Nanobody design against a HigA2-like helix-turn-helix domain-containing protein from Pseudomonadaceae

Target sequence: MGMIEASSGNLYADLGHTDADTMQAKAQTVVAIHQAIEDQQLSLDSAARLTGISRDELLAILSGQFRDHTLSALGRMQMEIHQCTKK

Starting nanobody, numbered sequentially like the target: EVQLVESGGGLVQAGGSLRLSCAASGFTFSINWETWYRQAPGKEREWVAAITRGGRTYYADSVKGRFTISRDNSKNTVYLQMNSLKPEDTAVYYCNVFVIDSSNMVHDYWGQGTQVTVSS

Co-folded model of the target and the binder:
């Protein structure tokens, strides 16, 4: 088991003068999640199950409350939804 | 500057109806996702309904079947039709939108909120 890139160094990268860039990257990932859910006509319950989070938490993320989620976690959610439609 | 203008709140008796509007101005790109939230005094803000760019809708269980979200893309306006209102629907309602600006950057914006009060 390796250490996740959530070390104290990454914490500082999420603060200060780079916060806007980090939030922009997260927002772009969330837009891609929007698109994937819509393209696949997934119910909110199905998308939540695929991403492993509650329906309410998924809605919060989709509606702009994603600051406390890491970019890598959001990217994993996007990938999980895309893999569902491979067929 | 981007502005969201909420309207349509007010005082209504239980069982009544209100229609909220969230009009976006100050930008020329499409709304990617719009969500209505509400917050009652002393409680955490909770999502209520959402509509995607493609028109799919989602509702919190507490409002499903009573509330309807819709959008008029030509006016950059999203609506929340609230029927069969209950005292527990009393809250300040906020709209939140995602937009992509002309530089292909994503922004989220919040309105100032509109009060809905449902008396028994």
């Amino acid at each position: 088991m390796g250490m996740i890139e959530a070390s104290s160094g990454n914490l500082y990268a999420d603060l200060g003068h780079t916060d806007a860039d980090t939030m922009q990257a997260k927002a772009q990932t969330v837009v891609a999640i929007h698109q994937a859910i819509e393209d696949q006509q997934l119910s909110l319950d199905s998308a939540a199950r695929l991403t492993g989070i509650s329906r309410d938490e998924l809605l919060a993320i989709l509606s702009g409350q994603f600051r406390d989620h890491t970019l890598s976690a959001l990217g994993r959610m996007q990938m999980e939804i895309h893999q569902c439609t491979k067929k | 500057e981007v502005q969201l203008v909420e309207s349509g709140g007010g005082l209504v008796q239980a069982g009544g109806s209100l229609r909220l509007s969230c009009a976006a101005s100050g930008f020329t790109f499409s709304i990617n996702w719009e969500t209505w939230y509400r917050q009652a005094p002393g409680k955490e803000r909770e999502w209520v309904a959402a509509i995607t760019r493609g028109g799919r809708t989602y509702y919190a269980d507490s409002v499903k079947g009573r509330f309807t979200i819709s959008r008029d893309n030509s006016k950059n306006t999203v609506y929340l039709q609230m029927n069969s209102l209950k005292p527990e629907d009393t809250a300040v309602y906020y709209c939140n939108v995602f937009v992509i600006d002309s530089s292909n950057m994503v922004h989220d914006y919040w309105g100032q909120g509109t009060q809905v009060t449902v008396s028994s």

All structures and binding outcomes described here are computed predictions, not measurements.

Round 1 makes W33R in the binder's CDR1 and M105R in its CDR3. Neither original residue has contacts that can be assigned, because the starting design has no reliable placement on the target. With that design as the baseline, the pair lowers predicted affinity. The variant cannot be placed reliably either, so contacts offer no explanation, and both mutations are dropped.

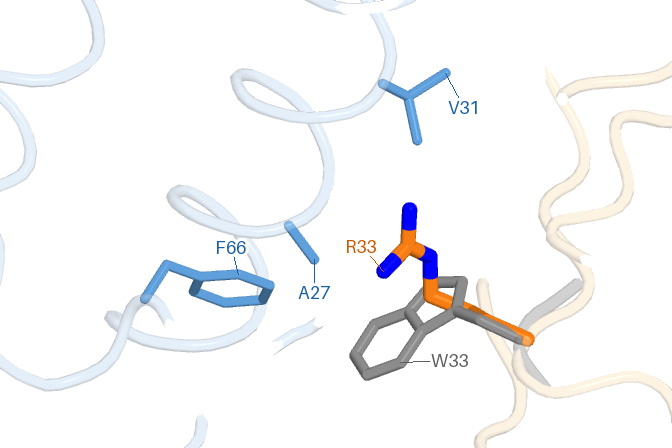
W33R near target A27, V31 and F66, with the old binder overlaid on the new pose and the old side chain in gray, the new one in orange and target residues in blue. The close-ups each come from a single predicted structure, whose polar contacts are dashed; the description keeps to bonds found in a majority of the models.

Round 2 tries T52F and Y59T, both in CDR2 and both at positions with no established contacts. They leave the nanobody an about equally good binder in the prediction. Moving aromatic bulk from one position to the other still yields no settled pose, and the starting design remains the baseline.

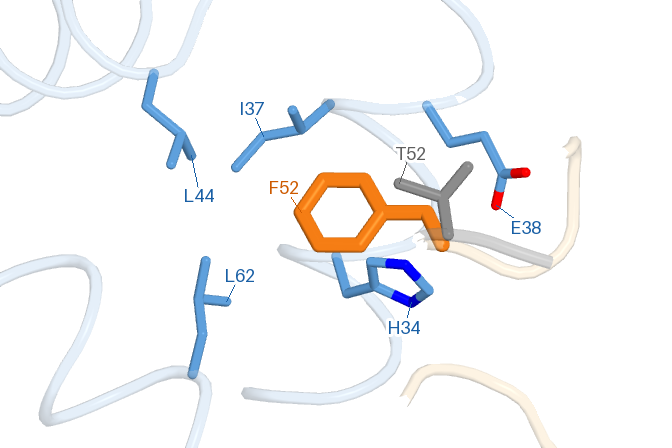
T52F near target H34, I37, E38, L44 and L62, with the old binder overlaid on the new pose.

Round 3 introduces T35K in CDR1 and G54R in CDR2, again replacing residues without known partners. With these mutations, the binder is predicted to grip the target far better, and a defined pose appears. K35 hydrogen-bonds to target H34 and to the backbone of L62, while lying against L62. R54 rests on target E38, makes a backbone hydrogen bond to it and forms a salt bridge with D39. Long, positive side chains plausibly suit these hydrogen-bond acceptors and acids, though the credit cannot be divided. Both mutations enter the baseline.

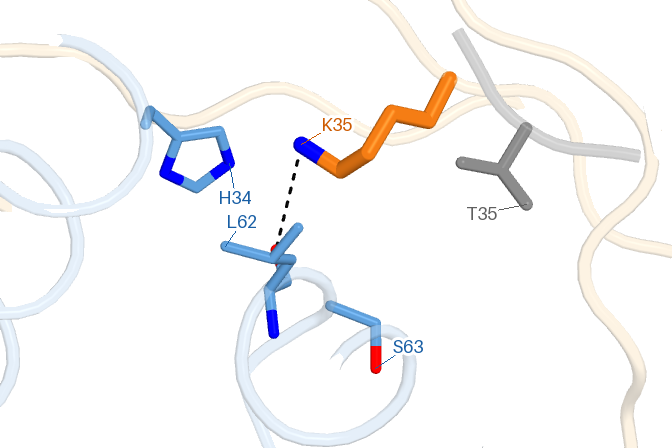
T35K with target H34, L62 and S63.

Round 4 tests V106P in CDR3, where the valine sits against target A27, Q28 and V31 and makes a backbone hydrogen bond to Q24. In this variant, predicted recognition of the target is far poorer. No dependable pose remains. Proline has no amide hydrogen and restricts the backbone, so it probably disrupts the way this loop lies along the target helix. V106 stays.

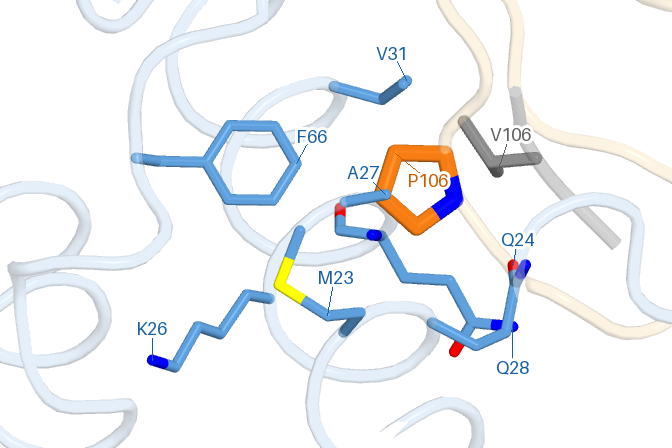
V106P near target Q24, A27, Q28 and V31, with the variant overlaid on the earlier pose.

Round 5 makes T52S, shortening a CDR2 residue that touches target E38 and hydrogen-bonds to it. The mutation is expected to weaken the complex greatly. Serine keeps both interactions, but elsewhere binder K35 loses its hydrogen bonds to H34 and L62, and framework residue Y37 loses its bond to the backbone of target L59. Those losses may account for the drop, although the local contacts do not show how removing one methyl group causes them. The baseline is unchanged.

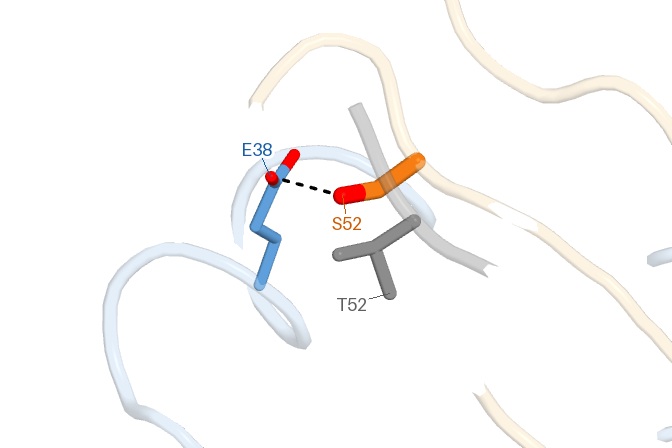
T52S with target E38.

Round 6 tries R53Y in CDR2, where the arginine only grazes target Q35 and E38. Against the baseline, it lowers predicted affinity. Tyrosine merely brushes E38. Binder N32 gains contact and a hydrogen bond with target V31, while binder F98 loses touch with L62. A positive charge may be useful near the acidic E38 and D39 even without close contact. R53 is retained.

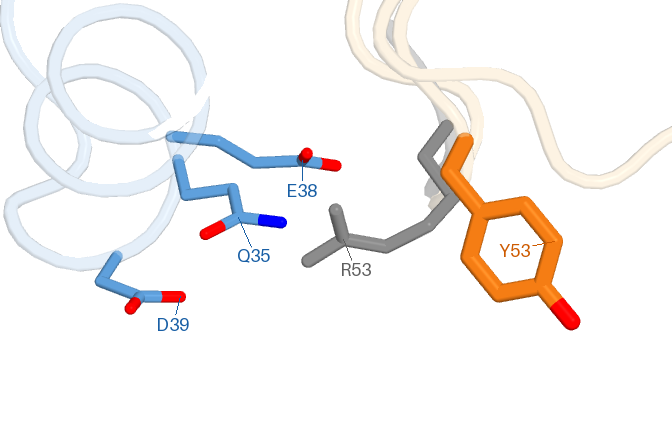
R53Y with target Q35, E38 and D39.

Round 7 combines W33T in CDR1 with N104S in CDR3. The tryptophan covers target H34, I37, E38 and L44 and hydrogen-bonds to E38, and the asparagine makes a backbone hydrogen bond to Q28. The pair leaves the nanobody a far weaker predicted binder, without a trustworthy pose. Losing the broad indole ring is the likelier cause, since serine could in principle keep a backbone bond, but this round does not separate the two. Neither is kept.

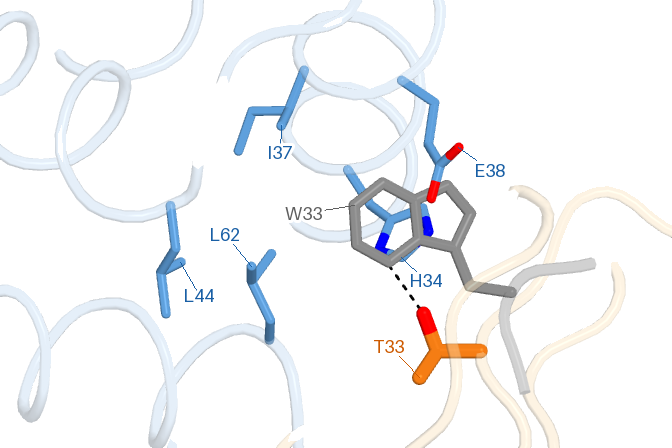
W33T with target H34, I37, E38, L44 and L62.

Round 8 pairs Y58H in CDR2 with F98I in CDR3. Y58 hydrogen-bonds to the backbone of target L42 and leans on S43 and L44. F98 is surrounded by target V30, V31, H34, L62, S63, G64 and F66. With these mutations, the modelled binder grips the target far worse, and its placement becomes uncertain. Histidine lacks tyrosine's reach and isoleucine lacks phenylalanine's flat face, so either could be responsible. Both original residues stay.

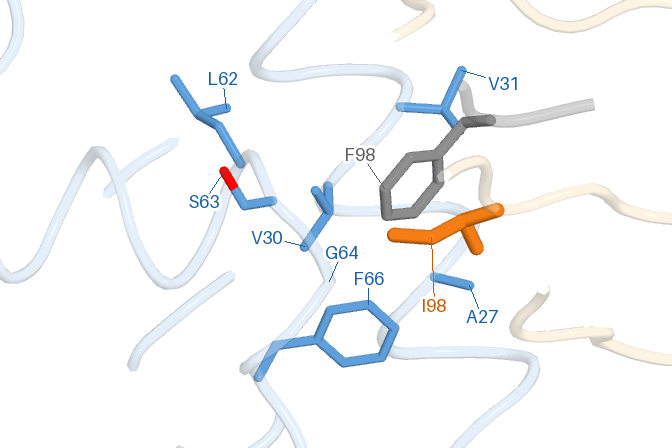
F98I with target V30, V31, L62, S63, G64 and F66.

Round 9 returns to W33R, now alone and on a baseline in which the tryptophan spans target H34, I37, E38 and L44. Predicted recognition of the target is far poorer, and no reliable pose is found. Arginine could in principle pair with E38, but it apparently cannot replace a rigid ring over this partly hydrophobic patch. That reading also fits the result with threonine, and W33 is kept.

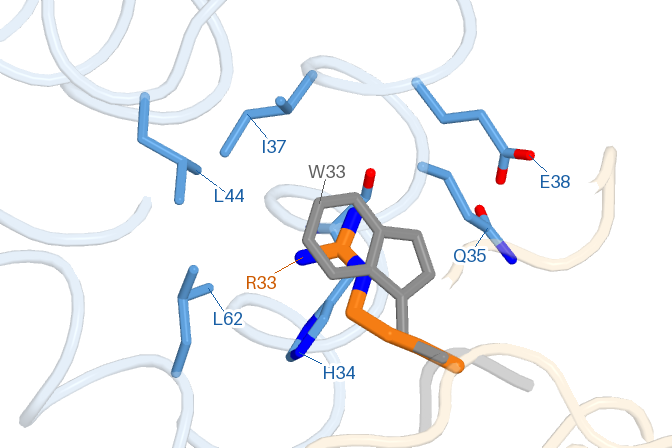
W33R near target H34, I37, E38 and L44, with the variant overlaid on the earlier pose.

Round 10 makes D108F in CDR3, where the aspartate has only glancing contact with target S63 and G64. The mutation is expected to strengthen the complex greatly. Phenylalanine reaches target A27, H34, S63, G64 and F66, while binder F98 gives up its contacts with V30, L62 and S63. The two rings now share this surface, and an aromatic group probably suits its nonpolar parts much better than a short, charged side chain. D108F joins the baseline.

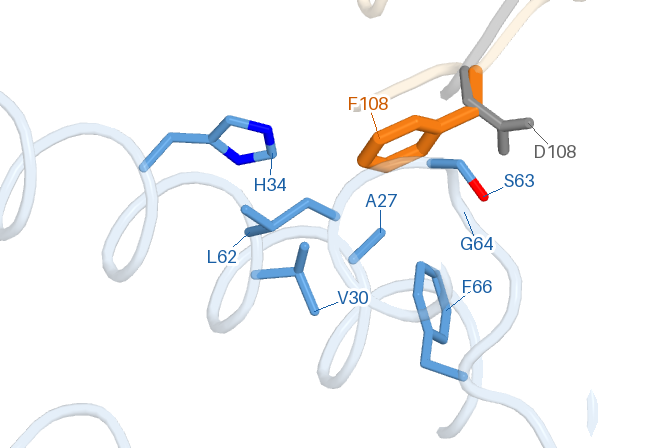
D108F with target A27, H34, S63, G64 and F66.

Round 11 tests M105I at a CDR3 position that touches only target Q24. It keeps predicted affinity about at baseline. Isoleucine makes the same contact, which suggests that side-chain shape matters little at this edge of the interface. The mutation is not carried forward.

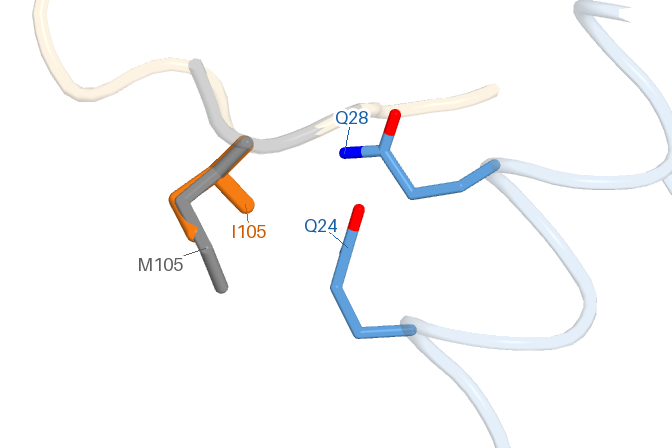
M105I with target Q24 and Q28.

Round 12 tries R54K in CDR2. In the current baseline, the arginine lies against target E38 and makes a backbone hydrogen bond to it. The mutation leaves the nanobody an about equally good predicted binder. Lysine preserves both contacts and forms a salt bridge with D39, as arginine did in round 3. Either long, positive residue seems to serve, and R54 remains.

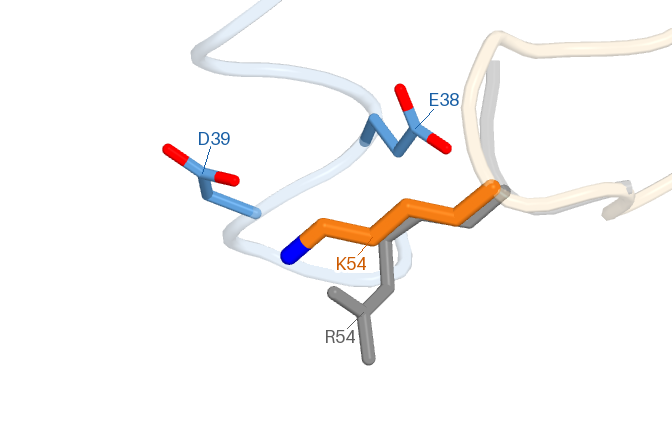
R54K with target E38 and D39.

Round 13 makes V106G, removing the CDR3 side chain that meets target A27, Q28 and V31 beside the backbone bond to Q24. With it, the binder is predicted to grip the target worse. Glycine only skims V31, and the Q24 bond disappears. Binder Y37, I100 and F108 each gain a contact, but K35 loses its bond to target H34, F108 leaves A27 and W110 leaves S63. Taken with the proline result, this suggests that valine supplies both nonpolar bulk and a suitable backbone shape. It stays in the baseline.

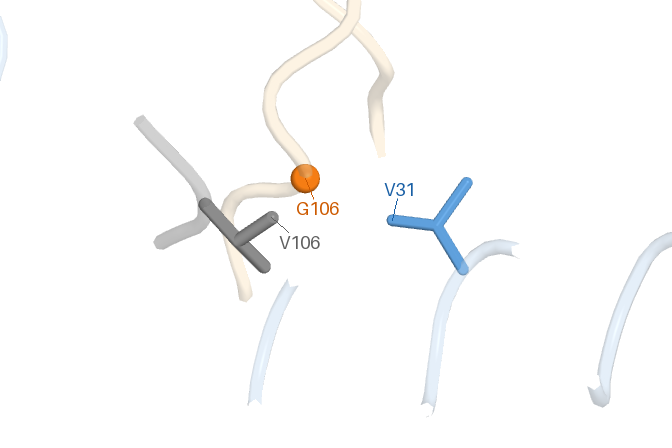
V106G near target V31, with the old binder overlaid on the new pose.

Round 14 changes two CDR3 rings with F98P and F108I. F98 rests on target V31 and H34, and F108 on A27, H34, S63, G64 and F66. In this variant, computed recognition of the target is far poorer. Proline hardly reaches V31 and H34, and isoleucine retains only S63 and G64, although binder W110 gains a hydrogen bond to the S63 backbone. The smaller residues probably leave too much surface uncovered, with the share of each unknown. Both are discarded.

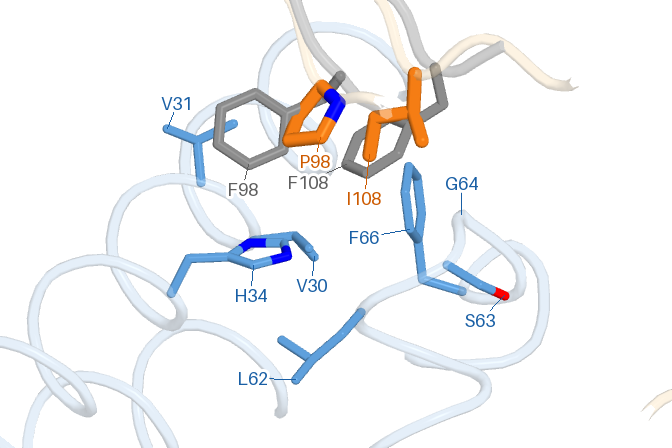
F98P and F108I with target V31, H34, S63, G64 and F66.

Round 15 combines E34A in CDR1 with T52S in CDR2. Binder E34 has no persistent target contact, while T52 touches and hydrogen-bonds to target E38. The pair is expected to strengthen the complex. A34 makes no steady contact either, and S52 keeps just the hydrogen bond. Binder K35 gains contact with target L59 and W47 with R55, while binder D61 comes close to the like-charged D45. W33 loses its contact with I37, and both W33 and R54 lose their hydrogen bonds to E38.

These mixed changes do not clearly explain the gain. Removing the glutamate might help binder K35 settle, but E34A is never tested alone, and T52S fared badly on a baseline that also lacked F108. The two mutations are carried forward together.

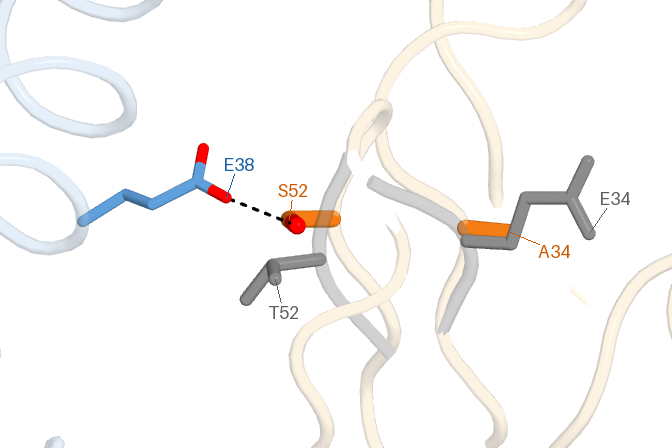
T52S and E34A with target E38.

Round 16 tries F108W in CDR3, where the phenylalanine now contacts target S63, G64 and F66. The mutation keeps predicted affinity about at baseline. Tryptophan adds contacts with A27 and V30 and hydrogen bonds to the backbone of L62 and S63, but binder K35 loses touch with L59 and W47 with R55. The site appears to accept either ring, with gains and losses perhaps cancelling. F108 is retained.

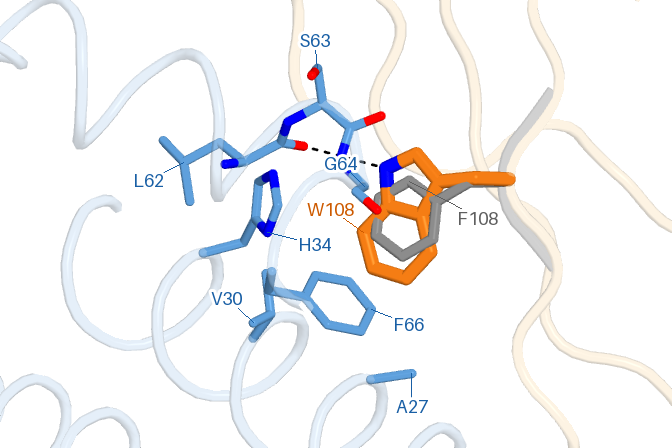
F108W with target A27, V30, L62, S63, G64 and F66.

Round 17 pairs the CDR1 reversion K35T with F98L in CDR3. K35 lies along target L59 and L62 and hydrogen-bonds to H34 and the L62 backbone, while F98 meets V31 and H34. The pair leaves the nanobody a far weaker predicted binder. The pose shifts, and threonine only grazes S63. Binder Y37, W47 and W110 lose contacts with L59, R55 and S63 respectively, while I100 gains one with V31. Since leucine keeps both of F98's partners, the missing lysine is the likelier cause, though it is not isolated. Neither mutation is adopted.

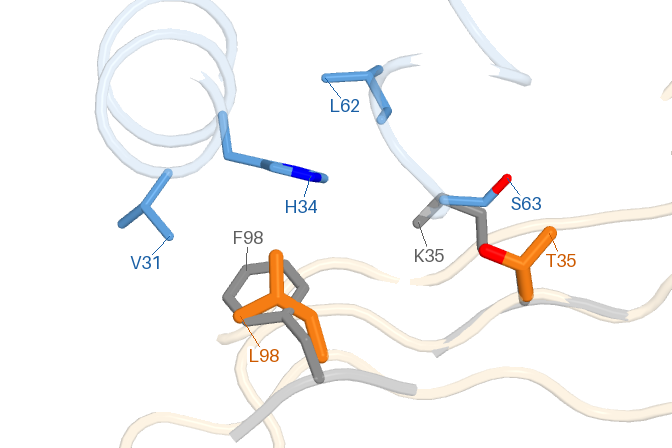
K35T and F98L near target V31, H34, L62 and S63, with the old binder overlaid on the new pose.

The best design is the one from round 15, carrying E34A, T35K, T52S, G54R and D108F. It has a confidently modelled interface and is predicted to bind far better than the start.

Final sequence: EVQLVESGGGLVQAGGSLRLSCAASGFTFSINWAKWYRQAPGKEREWVAAISRRGRTYYADSVKGRFTISRDNSKNTVYLQMNSLKPEDTAVYYCNVFVIDSSNMVHFYWGQGTQVTVSS

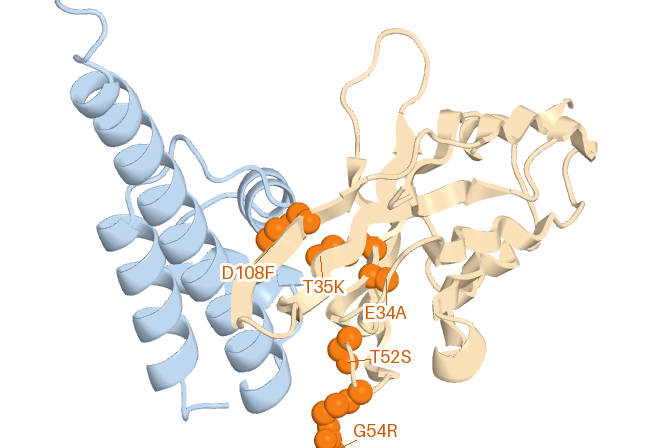
The whole final complex, with the target in pale blue, the binder in pale orange and side chains that differ from the start as orange spheres.

For this target, the predictions favor aromatic side chains around a long hydrogen-bond donor. Binder K35 reaches target H34 and the L62 backbone, with W33 against H34, F98 against V31 and H34, and phenylalanine or tryptophan at 108 over S63, G64 and F66. They also favor valine at 106, against target A27, Q28 and V31, with the CDR3 backbone free to bond to Q24 and Q28. Binder Y37, W47, Y58, N96 and W110 complete the modelled interface around target L44, R55, L59 and S63, although none is tested singly.

Near target E38 and D39, the predictions favor arginine over tyrosine at binder position 53 and accept arginine or lysine at 54. Both small hydroxyl residues at 52 bond to E38, but serine is supported only alongside A34 and F108. Position 105 accepts methionine or isoleucine. The changes to avoid, by these predictions, are arginine at 33, proline or glycine at 106, aspartate at 108 and, on the evidence of paired mutations only, shrinking W33, K35 or F98.